Scientist: What surface does this antibody Fv cover on its target, the beta subunit of biotin-independent malonate decarboxylase from Pseudomonadota?

The target sequence is: MSSHSFYEADARERIHGLLDKGSFAEFVGPARRIISPHLAQLDQPGAFDDGIVVGAGRLKGRDVLIAAQQGQFMGGGVGEVHGAKLTGLLERAVAVRPDAVLLLLDSGGVRLHEANAGLIAISEIMRAVLATRAAGIPVYALIGSGNGAFGGMGIVARCCTAVVMSEEGRLS

The starting design is: VH: QVQLQQSAAELARPGASVKMSCKASGYTFTSYAMHWIKQRPGQGLEWIGYIVPEVGVIEYNQKFRDKTTLTADKSSSTAYMQLSSLTSEDSAVYYCARLNKKKRAFDYWGQGTLVTVSA VL: QAVVTQESALTTSPGETVTLTCRSSTGAVANVGYVNWVQEKPDHLFTGLIGGTSNRLPGVPARFSGSLIGDKAALTITGAQTEDEAIYFCALTTLTSSVFGGGTKLTVL

This is the structural model for those sequences.
Amino acid sequence: MSSHSFYEADARERIHGLLDKGSFAEFVGPARRIISPHLAQLDQPGAFDDGIVVGAGRLKGRDVLIAAQQGQFMGGGVGEVHGAKLTGLLERAVAVRPDAVLLLLDSGGVRLHEANAGLIAISEIMRAVLATRAAGIPVYALIGSGNGAFGGMGIVARCCTAVVMSEEGRLS
Amino acid sequence: QVQLQQSAAELARPGASVKMSCKASGYTFTSYAMHWIKQRPGQGLEWIGYIVPEVGVIEYNQKFRDKTTLTADKSSSTAYMQLSSLTSEDSAVYYCARLNKKKRAFDYWGQGTLVTVSA
Amino acid sequence: QAVVTQESALTTSPGETVTLTCRSSTGAVANVGYVNWVQEKPDHLFTGLIGGTSNRLPGVPARFSGSLIGDKAALTITGAQTEDEAIYFCALTTLTSSVFGGGTKLTVL
């Protein structure tokens, strides 16, 4: 038996700790690895993930789409690429109809270096969450003890079907 | 009644390409995933991939990613699969099948399209 | 990735109960994907039977049932009939893949 702390684990470790063993398939491909153009312009480190990991998996034998924010990357700040990955996952949910969408939130809010793009991203995420719920697909926000879900991401969490505040170890 | 009508058998030379069709009727074509499955003689079934026509979501079995192209024409309710760079290993019967979202099952199947690759 | 294994052949008699199984090389089938069962009769006639592990499709006779037995999926035919002679495939289906088993040839004597 092992337990994981949200604020000390990277996004992939949180996903693997939550989902059924070996069930996670990450949505990564050469064409999907996009570094935010705003980070390069602001001389900030870019990452292929842009602070969020998205994919598909299974939880207790149910099909899920999942996104996990990496709170250690720029304080979990939401930028343009980050937001587009999350919105894209939710749009995919309407198409492929998982049993649920899981959002492992760990965000300090909109990324300061991408202010307007981040605010637009938040509004698009909210729209996508509501559209997914309207299609009959529950969207759950799971929030640990790291950054939590602050600012616009707090509003996103409130748009979800439910919000769960717990350690990953208890979900298994 | 849900029906999936596939195009006629294809005879092709090695190195060529073939494009087969699966015309759907009796349901909302754009809202369901259309899957493609390969069956070689005396062998089981291999899943190739799917397309959801409304939004263009496509998933491929990695084995077939460089071999196949899935497309759909919403106006004619027809899904297409193109096989490229044909070899004798591509000789098989190819099926389209609809995935029932609620039942999580391949509920309706086409009659199959035979592809024969020979010199 | 996963290799899905089924019995290559089974023989039964009319009126008997027979169970076909489906196993995954990577663990319990319920953790790998939703189980669906498909029947192939002569001339490549494919018919869906079961999806979501146990949900019978419309028009499928009540004698067919799907279940889990330990780490395996099972298709049970209670009171087999001669027309049930066919090849039966299981598939483990996720949002991003499907893996078919090799098929079980069921003979009904």
């Amino acid at each position: 038996m092992s337990s994981h702390s949200f604020y000390e684990a990277d996004a992939r470790e949180r996903i693997h700790g939550l989902l059924d063993k070996g069930s996670f398939a990450e949505f990564v491909g050469p064409a999907r690895r996009i570094i935010s153009p705003h980070l390069a312009q602001l001389d900030q480190p870019g990452a292929f993930d842009d602070g969020i990991v998205v994919g598909a998996g299974r939880l207790k034998g149910r099909d899920v789409l999942i996104a996990a924010q990496q709170g250690q990357f720029m304080g979990g700040g939401v930028g343009e690429v980050h937001g587009a990955k999350l919105t894209g996952l939710l749009e995919r949910a309407v198409a492929v109809r998982p049993d649920a969408v899981l959002l492992l939130l760990d965000s300090g809010g909109v990324r300061l270096h991408e202010a307007n793009a981040g605010l637009i991203a938040i509004s698009e995420i909210m729209r996508a969450v509501l559209a997914t719920r309207a299609a009959g697909i529950p969207v759950y926000a799971l929030i640990g003890s790291g950054n939590g879900a602050f600012g616009g991401m707090g509003i996103v969490a409130r748009c979800c079907t439910a919000v769960v505040m717990s350690e990953e170890g208890r979900l298994s | 009644q849900v029906q999936l009508q596939q195009s006629a058998a294809e005879l092709a030379r090695p190195g060529a390409s073939v494009k087969m069709s699966c015309k759907a009727s009796g349901y909302t074509f754009t809202s369901y995933a259309m899957h493609w499955i390969k069956q070689r003689p005396g062998q089981g079934l291999e899943w190739i991939g799917y397309i959801v026509p409304e939004v263009g979501v496509i998933e491929y079995n990695q084995k077939f990613r460089d071999k196949t192209t899935l497309t759909a024409d919403k106006s004619s309710s027809t899904a297409y699969m193109q096989l490229s760079s044909l070899t004798s290993e591509d000789s098989a019967v190819y099926y389209c099948a609809r995935l029932n979202k609620k039942k999580r099952a391949f509920d309706y199947w086409g009659q199959g399209t035979l592809v024969t690759v020979s010199a | 990735q996963a290799v899905v294994t089924q019995e290559s052949a089974l023989t039964t008699s009319p009126g008997e109960t027979v169970t076909l199984t489906c196993r995954s090389s990577t663990g319990a089938v319920a953790n790998v994907g939703y189980v669906n069962w498909v029947q192939e009769k002569p001339d490549h006639l494919f018919t869906g039977l079961i999806g979501g592990t146990s949900n019978r499709l419309p028009g499928v006779p009540a004698r067919f049932s799907g279940s889990l037995i330990g780490d395996k999926a099972a298709l049970t035919i209670t009171g087999a009939q001669t027309e049930d002679e066919a090849i039966y495939f299981c598939a483990l289906t996720t949002l991003t893949s499907s893996v078919f088993g090799g098929g079980t040839k069921l003979t009904v004597l």

Colleague: It covers a patch of strands, a helix end and adjoining loops, where hydrophobic side chains lie among charged ones. Numbering runs sequentially along each chain, without an antibody scheme. The target's A56, L65, V96 and P98 supply nonpolar surface, while its R58, D63 and R92 supply charge. All structures and outcomes here are model predictions, untested by experiment.

Scientist: What happens with VL N31→S and Y34→T in CDR-L1?

Colleague: The pair ranks higher and becomes the incumbent, the design to build on and beat. VL Y34 rests against target D63 and hydrogen-bonds to target D99, whereas the smaller threonine bonds to target R58. VL position 31 stays peripheral. The new bond may explain the gain, but neither substitution is tested alone.

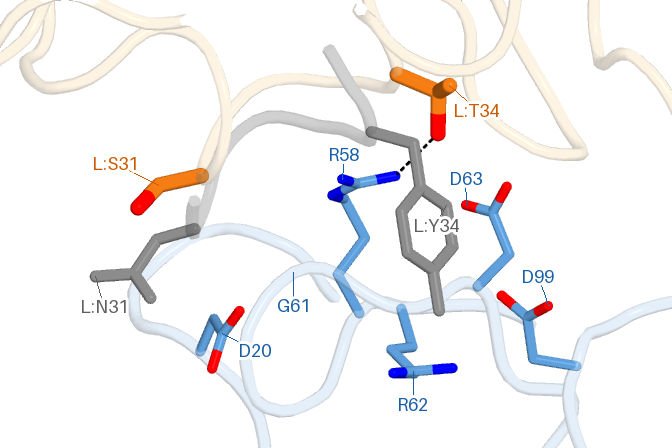
VL Y34→T and N31→S, with old side chains gray, new ones orange, and target residues including R58, D63 and D99 blue. Throughout, dashed lines are the polar contacts of just the one model drawn; only those that persist from model to model count as bonds in the text.

Scientist: And VL T34→W with L95→D?

Colleague: That is predicted to bind far worse, and no reliable pose emerges. In the incumbent, VL L95 of CDR-L3 nestles among target A56, D63, V64, L65, V96 and P98. Aspartate would bring charge into a largely nonpolar site, while tryptophan could disrupt the bond to target R58.

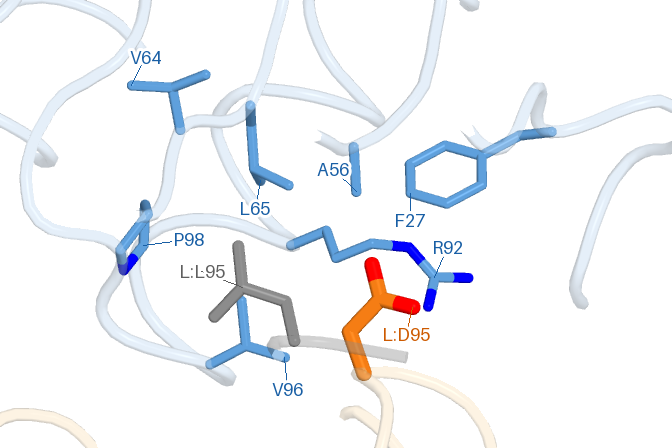
VL L95→D with target A56, L65, V96 and P98.

Scientist: How about VH E59→Q with VL A30→S and G33→E?

Colleague: The calculation strongly disfavors them and cannot place the binder convincingly. Neutral glutamine cannot preserve the salt bridge from VH E59, in CDR-H2, to target R92. VL A30 bonds to target R58 through backbone, which serine could also do, but replacing the nearby flexible glycine might distort the loop.

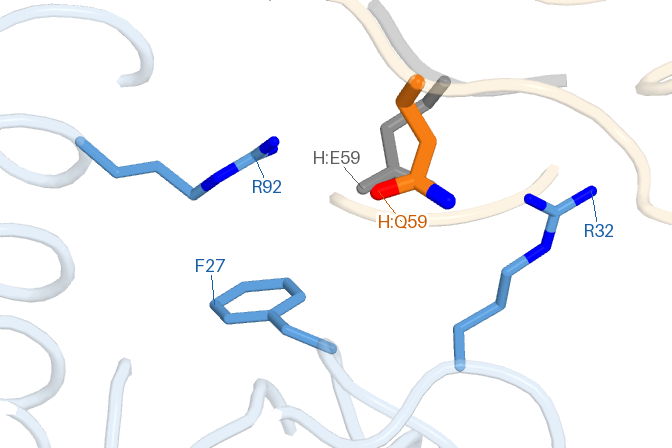
VH E59→Q with target F27, R32 and R92.

Scientist: What do VL T34→V, T93→D and T96→V do?

Colleague: They come out behind in the prediction. Valine lacks threonine's hydroxyl, and VL position 34 loses its bond to target R58, which VL D93 only grazes. VL V96 keeps contact with target F27 but not A25. The pose also shifts, removing packing against target V96 and R97, so the cost may be spread widely.

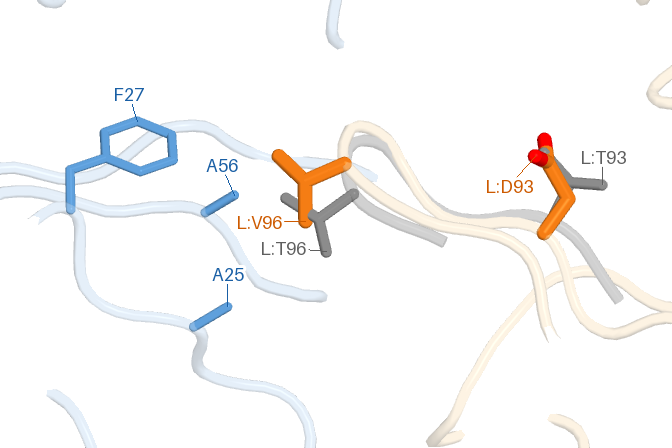
VL T96→V and T93→D with target A25, F27 and A56.

Scientist: Where does the round with VL G33→N and L95→M land?

Colleague: It ranks far lower, without a dependable pose. Methionine is hydrophobic, but may fit the hollow by target L65 and V96 less well than branched leucine. Alternatively, the glycine, which only brushes target R58, may be needed for loop shape.

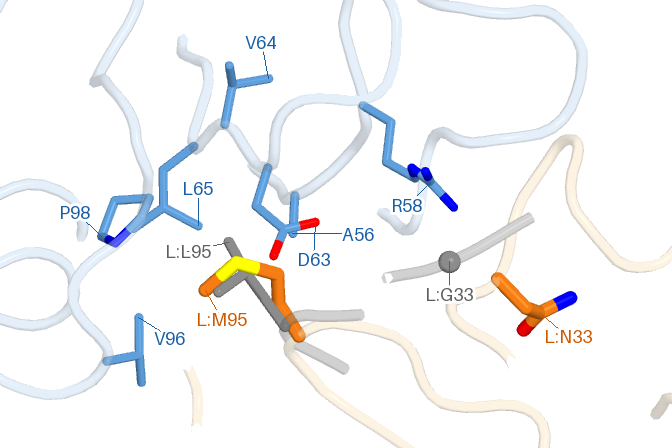
VL L95→M and G33→N with target R58, L65, V96 and P98.

Scientist: What about VH V55→W with VL T34→K and T94→H?

Colleague: Predicted binding is much worse, and the placement is uncertain. Lysine would put positive charge beside target R58, where threonine makes a hydrogen bond. VH V55 lies just at target A95, and VL T94 at target R58 and D63, so larger rings there might crowd the interface.

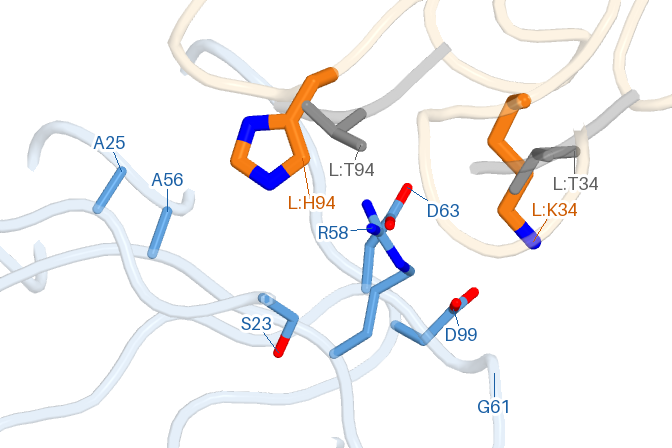
VL T94→H and T34→K with target R58, D63 and D99.

Scientist: And VH I58→R with VL A30→T and T93→N?

Colleague: This comes out ahead in the prediction, and all three substitutions join the incumbent. The local changes explain little: VL T30 retains the backbone bond to target R58, VL N93 remains marginal, and VH position 58 trades a glancing contact with target R32 for one with R92. Elsewhere, VH V57 settles against target A95 and VH K101 forms a salt bridge with target D63. Those gains may outweigh a new approach of VH R104 to the similarly charged target R62.

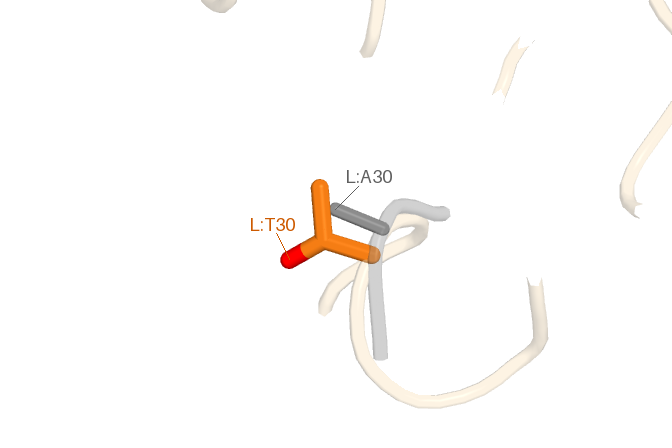
VL A30→T, with no target residue near enough to draw.

Scientist: How do VH V55→I with VL S31→G and T96→N fare?

Colleague: They rank far below the new incumbent. All three positions touch the target only lightly, before and after. The contacts of VH V57 with target A95 and VH K101 with target D63 are lost, but others appear, including a hydrogen bond from VH Y50 to target R92. That exchange does not clearly explain so large a drop.

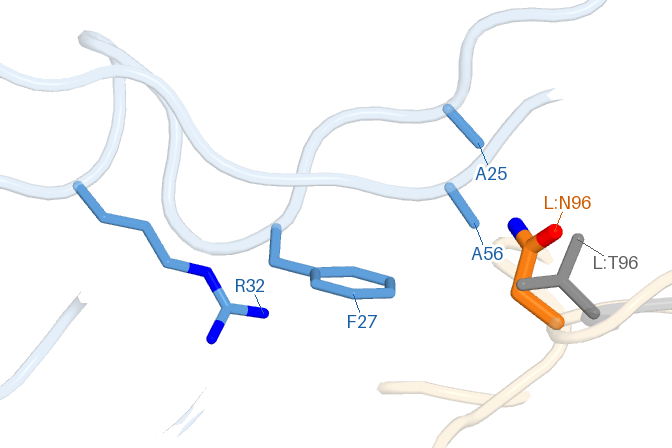
VL T96→N with target A25, F27 and A56.

Scientist: What follows from VH V52→A and R104→G with VL T94→S?

Colleague: The ranking is about level, so the incumbent stays. Alanine loosens the contact with target A95, while glycine removes the positive charge near target R62. VL S94 remains peripheral, and VL T96 gains packing against target A25. Small gains and losses may cancel.

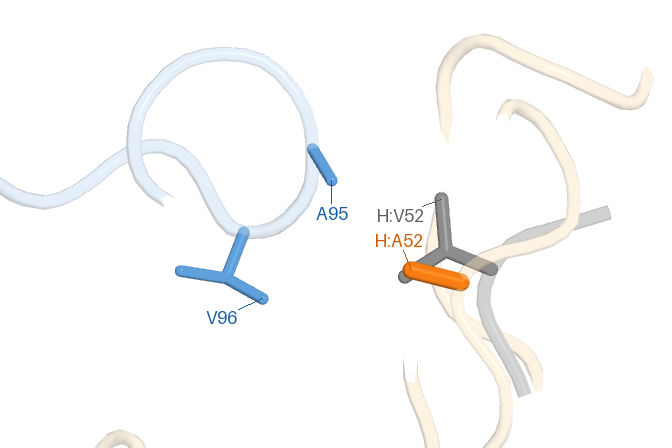
VH V52→A with target A95 and V96.

Scientist: And VH Y50→N and E59→M with VL S31→N?

Colleague: They are heavily disfavored by the calculation. The tyrosine ring lies against target V96, but the shorter asparagine finds no lasting contact, and methionine gives up the salt bridge to target R92. VL position 31 stays marginal. VH V57 also loses its packing and VH K101 its salt bridge, suggesting a broadly weakened VH interface.

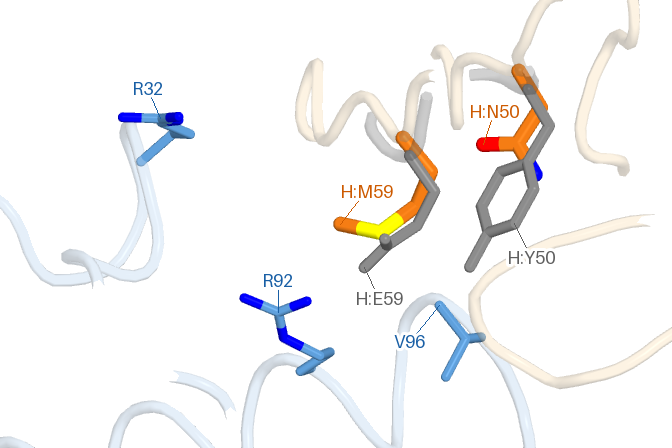
VH E59→M and Y50→N with target R32, R92 and V96.

Scientist: What about VH Y50→F, V52→A and E59→D?

Colleague: That round falls far behind in the prediction. Yet phenylalanine still meets target V96, alanine meets target A95, and aspartate pairs with target R92. VH R104 even gains a salt bridge to target D63. The missing hydroxyl or shorter acid might matter, but the contacts do not account for the result.

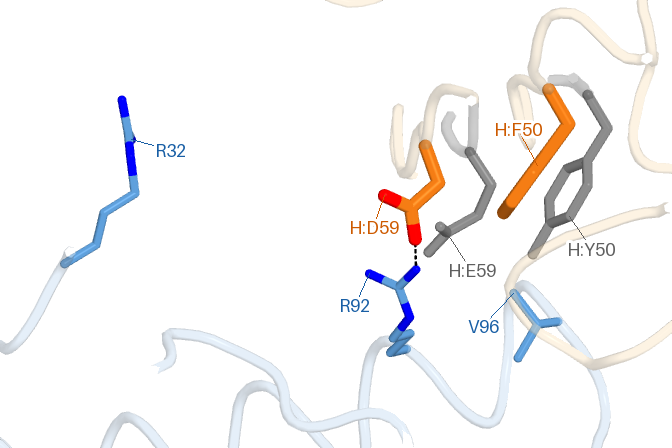
VH E59→D and Y50→F with target R32, R92 and V96.

Scientist: How does VH R104→K with VL S31→T compare?

Colleague: It is predicted to bind about equally well and is not kept. In CDR-H3, lysine exchanges arginine's proximity to target R62 for a salt bridge with target D99, while VL T31 just skims target R58. The more complementary charges bring no evident net gain.

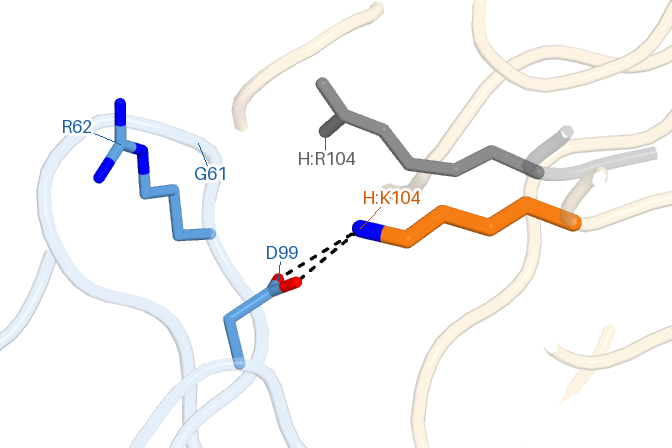
VH R104→K with target G61, R62 and D99.

Scientist: And VH R104→Y with VL S31→K and T94→E?

Colleague: These rank much lower, with no trustworthy pose to inspect. Judging from the incumbent, lysine could be repelled by target R58 and glutamate by target D63, though each also has an opposite charge nearby. Tyrosine removes a charge near target R62 but adds a rigid ring. The cause remains unclear.

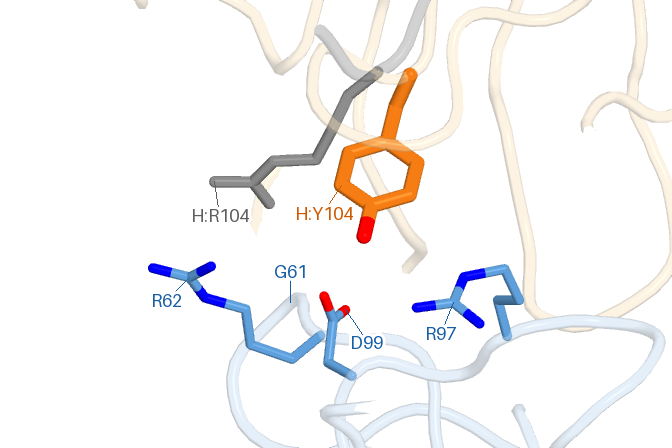
VH R104→Y, laid onto the incumbent's pose, with target R62, R97 and D99.

Scientist: What happens with VH K101→S and R104→K?

Colleague: The calculation gives roughly a tie, leaving the incumbent in place. Serine gives up the salt bridge to target D63 and rests against target R97, while VH K104 pairs with target D99. One bridge may compensate for the other, although VH V57 also loses its packing against target A95.

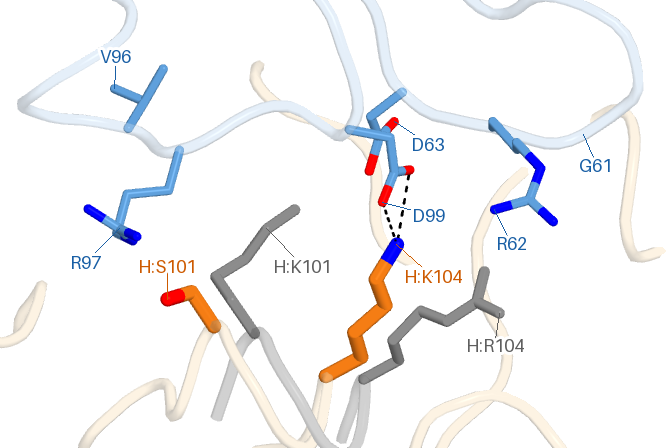
VH R104→K and K101→S with target R62, D63, R97 and D99.

Scientist: And VH E54→L with K101→S?

Colleague: That pair is predicted to bind worse. Serine again trades target D63 for R97, and VH R104 leaves target R62 to pair with D63. VH position 54 has no stable target contact with either side chain. Losing its charge could act indirectly, but the contacts leave the decline unexplained.

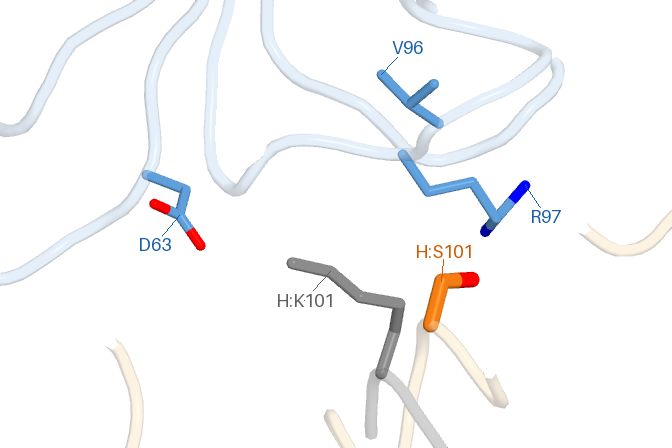
VH K101→S with target D63, V96 and R97.

Scientist: Which design stands highest overall?

Colleague: The one carrying VH I58→R and VL A30→T, N31→S, Y34→T and T93→N. It is predicted to bind better than the start, with moderate confidence in its interface.

Its sequence is: VH: QVQLQQSAAELARPGASVKMSCKASGYTFTSYAMHWIKQRPGQGLEWIGYIVPEVGVREYNQKFRDKTTLTADKSSSTAYMQLSSLTSEDSAVYYCARLNKKKRAFDYWGQGTLVTVSA VL: QAVVTQESALTTSPGETVTLTCRSSTGAVTSVGTVNWVQEKPDHLFTGLIGGTSNRLPGVPARFSGSLIGDKAALTITGAQTEDEAIYFCALNTLTSSVFGGGTKLTVL

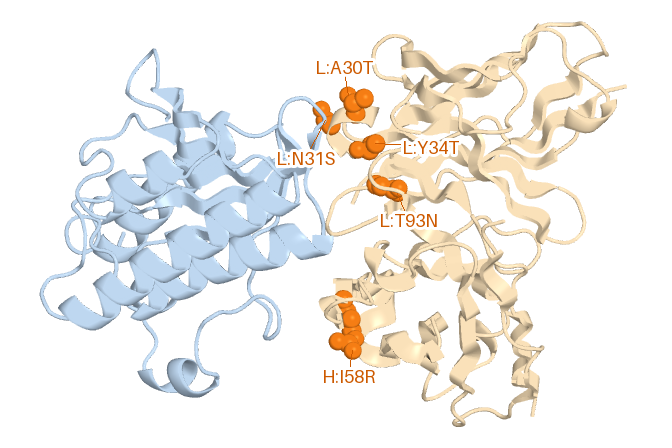
The final complex, with the target pale blue, the binder pale orange and side chains that differ from the start as orange spheres.

Scientist: What does this target want from a binder?

Colleague: The predictions favor nonpolar packing bordered by polar partners. Leucine at VL 95 fills the patch around target A56, L65, V96 and P98, while aromatic VH Y50 and the valines at VH 52 and 57 cover target V96 and A95. Target R58 takes hydrogen bonds from small, polar VL T34 and through backbone at VL 30. Glutamate at VH 59 pairs with target R92, and a CDR-H3 lysine with target D63 or D99. VH 104 appears more tolerant, accepting lysine or glycine.

Because substitutions come in groups, the cautions are inferences. The calculation disfavors combinations that replace VL L95, VL G33, VL T96, VH Y50 or VH E59, even conservatively, and those that put a bulky, positive or purely nonpolar side chain at VL 34.